Designing a minibinder against Csx16

The target is the CRISPR-associated protein Csx16 from Piscirickettsiaceae: MSTLLVTRHVGTIDWLERQGFRVEKVLQHLDIDSVLTGDKVVGNLPIQLAAEVCEKGGRYFHLEVAVPFEYRGKELSAELLDEFNAQISEFKITRVVDGA

The starting binder is: SQEEMRLVSETFFEAQDVFLKYWDAGDEEGAIAAYEALLPEYAAKYGLSPASVRKLRRLLAMLVRVRRQ

Modelled complex:
Amino acid sequence: MSTLLVTRHVGTIDWLERQGFRVEKVLQHLDIDSVLTGDKVVGNLPIQLAAEVCEKGGRYFHLEVAVPFEYRGKELSAELLDEFNAQISEFKITRVVDGA
Amino acid sequence: SQEEMRLVSETFFEAQDVFLKYWDAGDEEGAIAAYEALLPEYAAKYGLSPASVRKLRRLLAMLVRVRRQ
Repeated sequence: MSTLLVTRHVGTIDWLERQGFRVEKVLQHLDIDSVLTGDKVVGNLPIQLAAEVCEKGGRYFHLEVAVPFEYRGKELSAELLDEFNAQISEFKITRVVDGA
Repeated sequence: SQEEMRLVSETFFEAQDVFLKYWDAGDEEGAIAAYEALLPEYAAKYGLSPASVRKLRRLLAMLVRVRRQ
């Protein structure tokens, strides 16, 4: 069982550690084939990819943060994530209609 | 700065890849050494501040800590 963080930002790593997550690997993009049953995946995945994580028996945790307009596309430090009231929520996402 | 934060992230991903290559092959000391060897090289290449280098070292400690539990 591993906790995988999908992010481009080092500040997210610091923030997650402060929340008590034990981040074992940081990925810029998720290789869905590498997700194992019981893995925790943290990030802001497209909904279809998050659903694939859940289908493989993984757990998906979404980083919820209201990023101010002037900060969109910018690196966010752990301090800024705190300032923007970042939160982690677990979602169980299931594809209802199989398009594959 | 935003650019330095981006470069720190790029450095971490390169260093993590090297770390994991050695660690997953069973060479734990080599993983640590390889990661640490990249830091002065990338610090010079990207002009990273001492604070940024310290952050990269803390991230190495994290990689090691979670794997030894």

Every structure and outcome here is a computed prediction, and none comes from measurement.

1. How does the binder fare with R6T/M62L/V66I, spread over helices 1 and 3? Predicted binding is weaker, so the starting design remains the incumbent. M62 lies against target I13 and E17, V66 against target R22 and E24, and R6 only grazes target E75. The variant has no reliable placement, so its contacts cannot show which mutation is responsible.

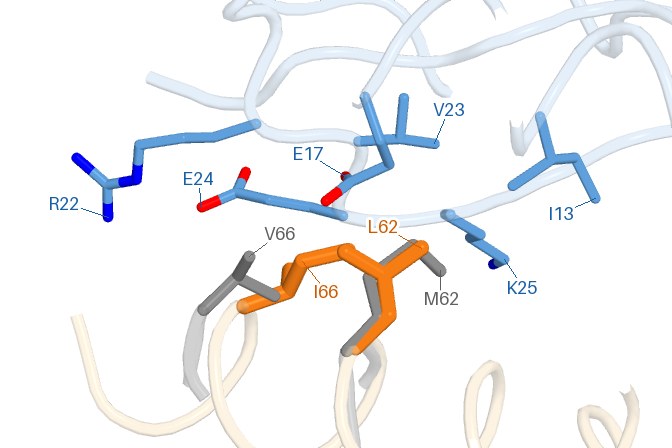
V66I and M62L, overlaid on the earlier pose near target I13, E17, R22 and E24, with old side chains gray, new ones orange and target residues blue. Only one of the repeated predictions is pictured each time, with dashes for its possible hydrogen bonds; some don't hold up in repeat predictions, and the text doesn't count them.

2. What comes of F13I/M62P/R67K? It scores about level with the incumbent, which stays. In helix 1, isoleucine 13 keeps target V26 and Q28 but trades R8 for L27. In helix 3, P62 lets go of target I13, and K67 lacks the arginine's hydrogen bond to the target E24 backbone. The binder shifts, losing other polar links while gaining packing, and these changes may offset each other.

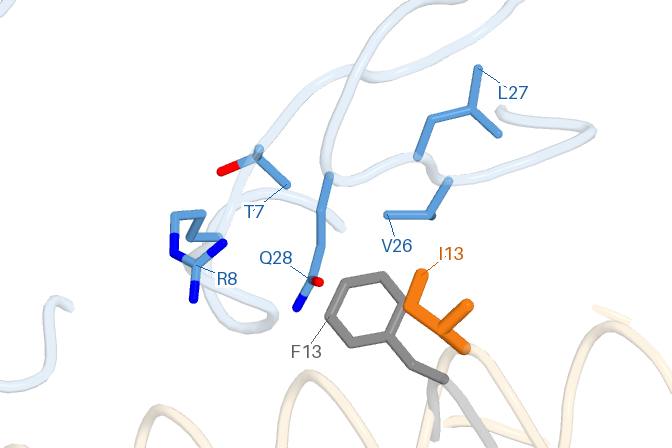
F13I beside target R8, V26, L27 and Q28.

3. What is the effect of M5I/F12Y/K55R? It is predicted to diminish binding greatly, and no dependable pose emerges. In the incumbent, M5 rests on target E75 and S77, F12 covers target I13 and V26, and K55 pairs with target D14. A tyrosine hydroxyl may be unwelcome on that nonpolar patch, though any of the three mutations could be at fault.

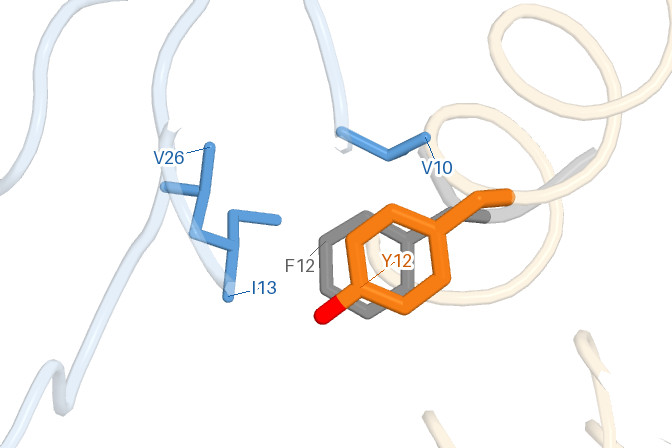
F12Y beside target V10, I13 and V26.

4. How does F12V/F13Y, in helix 1, compare? It is inferior by the score. Valine 12 hardly reaches target V10 and I13 and gives up V26. Y13 adds a hydrogen bond to the target T7 backbone, but binder K55 loses its salt bridge and L59 its hold on target I13. The new bond probably cannot repay the loss of a large hydrophobic ring.

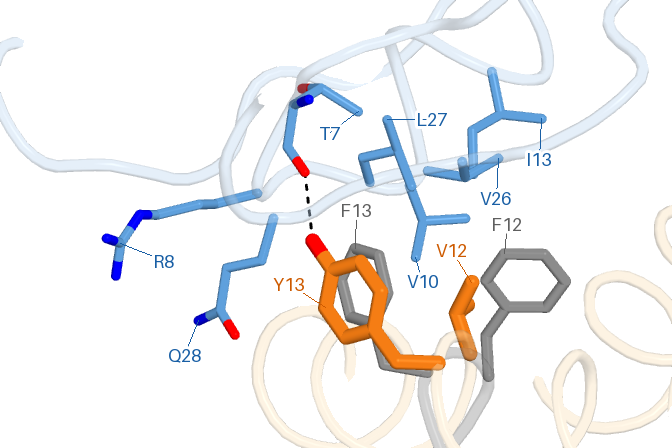
F13Y and F12V among target T7, V10, I13, V26 and Q28.

5. What happens with K55Q/R58H/M62L, all in helix 3? Predicted binding is stronger, and this becomes the incumbent. Q55 hydrogen-bonds to target D14 in place of lysine's salt bridge, and H58 brushes D14 where arginine had no lasting contact. L62 keeps target E17 but not I13, while binder F12 gains target V10. Neutral polar groups seem adequate beside D14, although no single mutation can claim the gain.

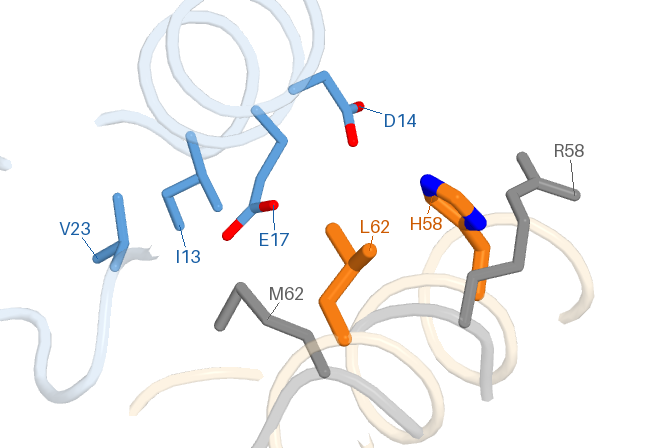
M62L and R58H near target I13, D14 and E17.

6. Where does M5L/S9Y/Q16Y, along helix 1, rank? It scores below the incumbent. L5 still meets target E75, and Y16 preserves the hydrogen bond to the target V26 backbone. Y9 spreads over target H9, V10 and E75, replacing serine's bond to the V10 backbone with one to G11. Despite added contacts elsewhere, binder F12 loses target V26, which suggests that the bulkier rings disturb the central packing.

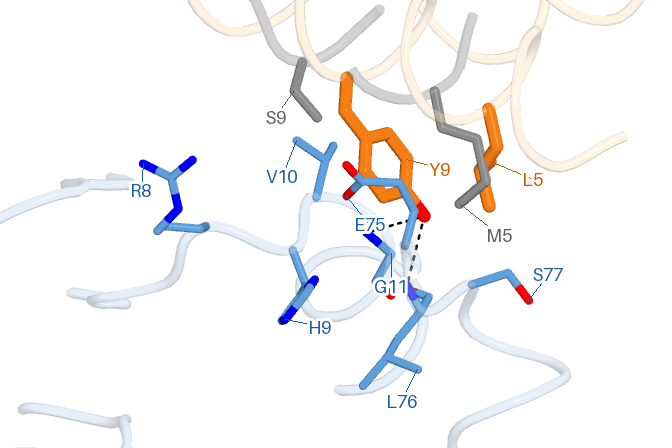
S9Y and M5L near target H9, V10, G11 and E75.

7. What does S9E/Q16L do in the same helix? Predicted binding is much weaker, with no trustworthy pose. The incumbent's S9 and Q16 hydrogen-bond to the target backbone at V10 and V26. Glutamate brings a negative charge near target E75, and leucine's side chain cannot form hydrogen bonds; either could explain the drop.

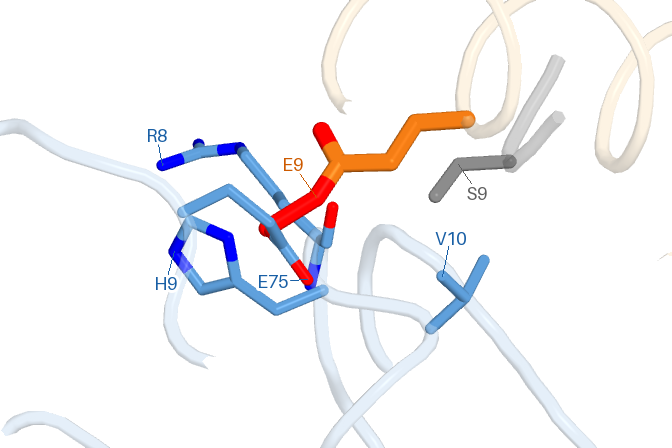
S9E beside target R8, H9, V10 and E75.

8. How does V8M/Q16M/L62A turn out? It scores far below the incumbent and cannot be placed with confidence. V8 only skims target V10, whereas Q16 bonds to target V26 and L62 leans on target E17. Position 16 again loses its polar side chain, a plausible shared cause with step 7, but alanine also offers little to pack with at 62.

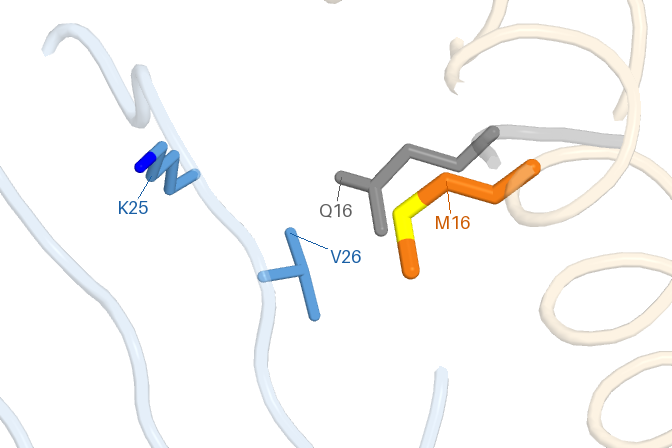
Q16M beside target K25 and V26.

9. What follows from Q55L/L62R in helix 3? The pair is predicted to diminish binding. R62 reaches target I13, forms a salt bridge with E17 and bonds to the V23 backbone. L55, however, cannot hydrogen-bond to target D14, and binder Q2 and L20 lose packing on target E75 and K25. These losses may outweigh the arginine's new links.

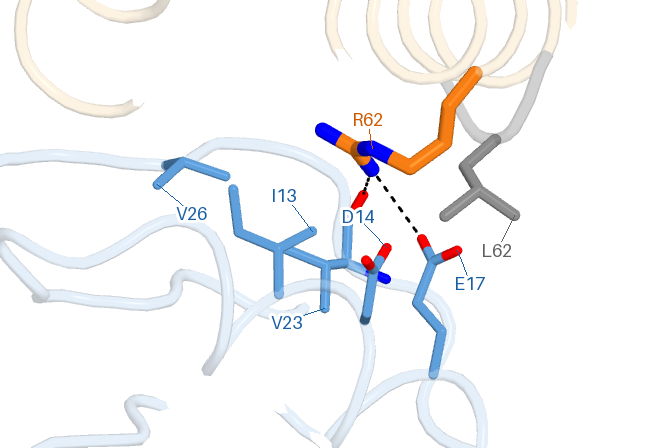
L62R among target I13, E17 and V23.

10. What about E41R/R65G, in helices 2 and 3? It is superior by the score and takes over as the incumbent. Position 41 has no persistent target contact with either residue. G65 gives up the salt bridge to target E17, and its backbone hydrogen-bonds to target R22. Removing a positive side chain near R22 might help, as might the charge reversal at 41.

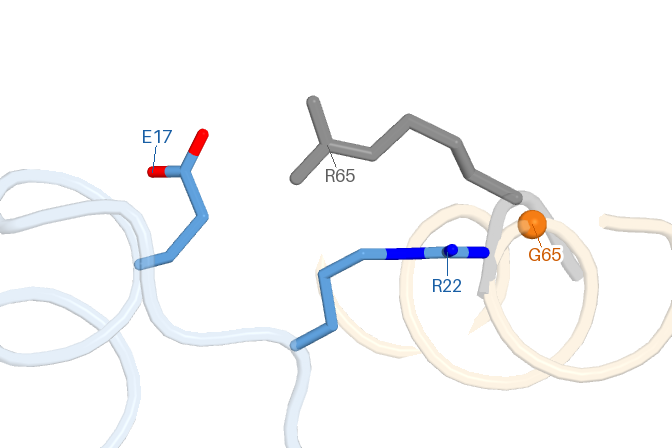
R65G near target E17 and R22.

11. What results from Q2S/F13W/L63R? It is greatly inferior by the score, with no credible pose. Q2 ordinarily sits on target K74 and E75 and bonds to the E75 backbone, F13 fits against target R8, V26 and Q28, and L63 just grazes target E24. Serine may be too short or tryptophan too bulky, and the effect of R63 cannot be separated from theirs.

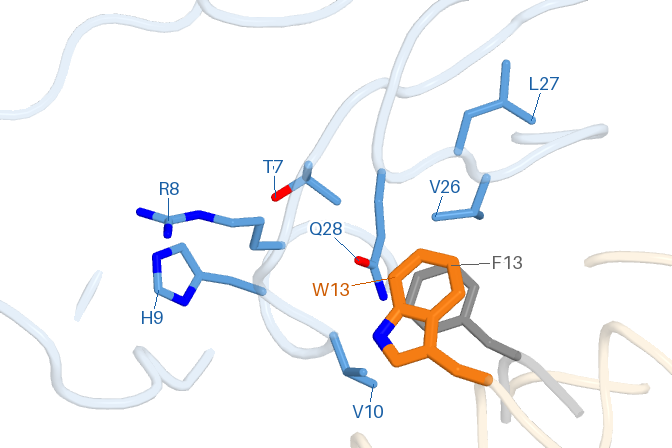
F13W among target R8, V10, V26 and Q28.

12. How does the design respond to Q2D/F13T/L59R? Predicted binding is far weaker, and the binder adopts another pose. D2 and T13 both lose steady contact with the target. R59 forms salt bridges with target D14 and E17, where leucine covered V10 and I13. The new charge pairs apparently cannot replace the helix 1 anchors.

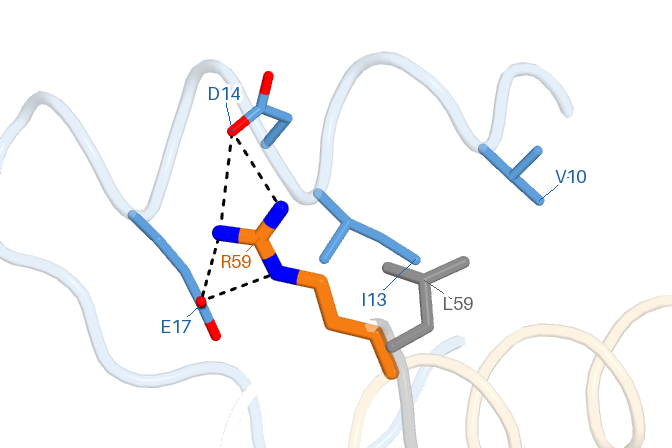
L59R near target V10, I13, D14 and E17.

13. How does R6H/R67H measure up? It scores below the incumbent. In helix 1, H6 turns a glancing contact with target E75 into a backbone hydrogen bond. In helix 3, H67 keeps the bond to the target E24 backbone and adds packing there. The contacts do not explain the decline, though losing two positive charges near glutamates may matter.

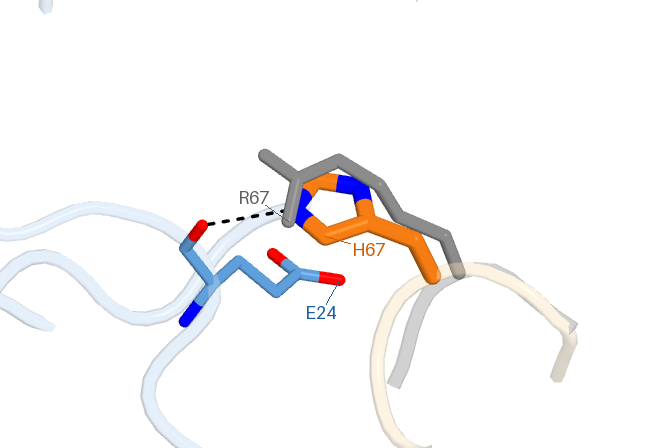
R67H beside target E24.

14. What does R6T/S52G/L63M bring? It is predicted to boost binding and becomes the incumbent. T6 grazes target E75 as arginine did. In helix 3, position 52 has no stable target contact before or after, and M63 drops a faint touch on target E24. The contacts leave this gain unexplained. R6T and M62L, both part of step 1, are now both carried forward.

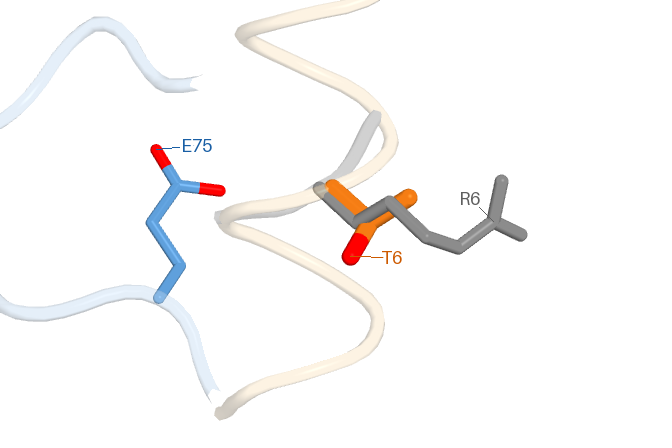
R6T beside target E75.

15. What is the outcome of E14P/G65R/V66I? Predicted binding is weaker. Binder position 14, in helix 1, makes no lasting target contact either way. R65 restores the salt bridge to target E17, but binder L62 loses its packing there. Isoleucine 66 meets target R22, V23 and E24 just as valine does. The larger residues may crowd this end of helix 3.

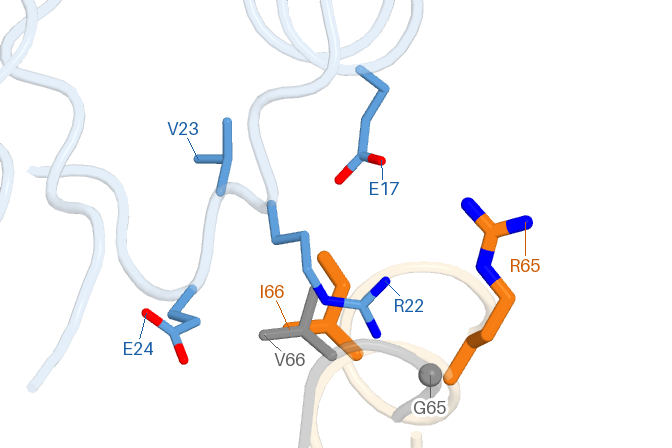
V66I and G65R near target E17, R22, V23 and E24.

16. How does G65R/V66I fare with binder E14 left in place? It scores far below the incumbent, and the pose is unresolved. The pair is therefore unfavorable without the proline, perhaps because the space beside target R22 suits the smaller G65 and V66. Why the drop is milder with proline is unclear. All three variants containing V66I lose, but it is never tested alone.

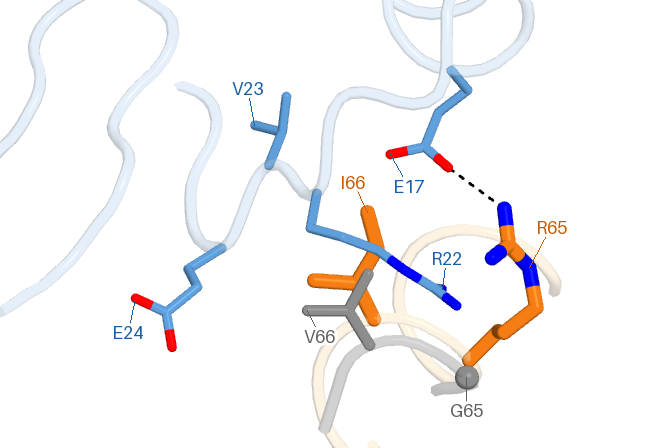
V66I and G65R alongside target E17 and R22 to E24.

The best design, from step 14, carries R6T/E41R/S52G/K55Q/R58H/M62L/L63M/R65G. It scores far above the start and has a confidently predicted interface: SQEEMTLVSETFFEAQDVFLKYWDAGDEEGAIAAYEALLPRYAAKYGLSPAGVRQLRHLLALMVGVRRQ

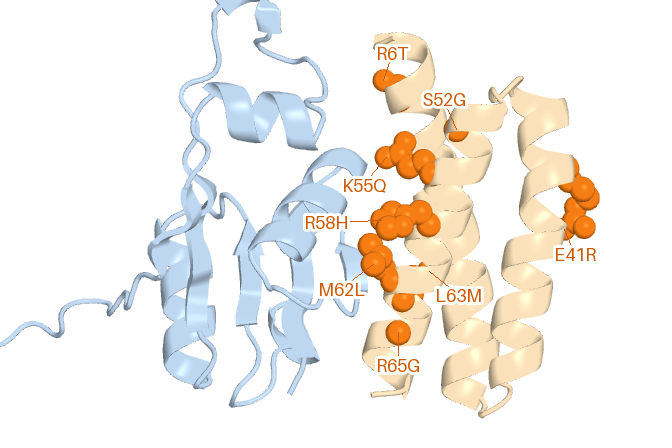
The final complex, with the target pale blue, the binder pale orange and side chains that differ from the start as orange spheres.

The predictions favor a hydrophobic center, with binder F12 and L59 over target V10 and I13, and F12 and F13 against target V26. Along helix 1, they favor small, polar S9 and the amides of Q2 and Q16, which bond to the target backbone at V10, E75 and V26 respectively. M5 and L20 add packing on target E75 and K25.

Along helix 3, they favor neutral hydrogen bonders at 55 and 58 facing target D14, leucine at 62 against target E17, and compact G65 and V66 near target R22. Binder R67 and the Q69 beyond it bond to the target E24 backbone and R22.

Since mutations come in groups, the cautions are inferences: avoid shrinking F12, enlarging S9, making position 16 nonpolar, or combining R65 with I66. Extra salt bridges to target E17 do not by themselves ensure stronger predicted binding.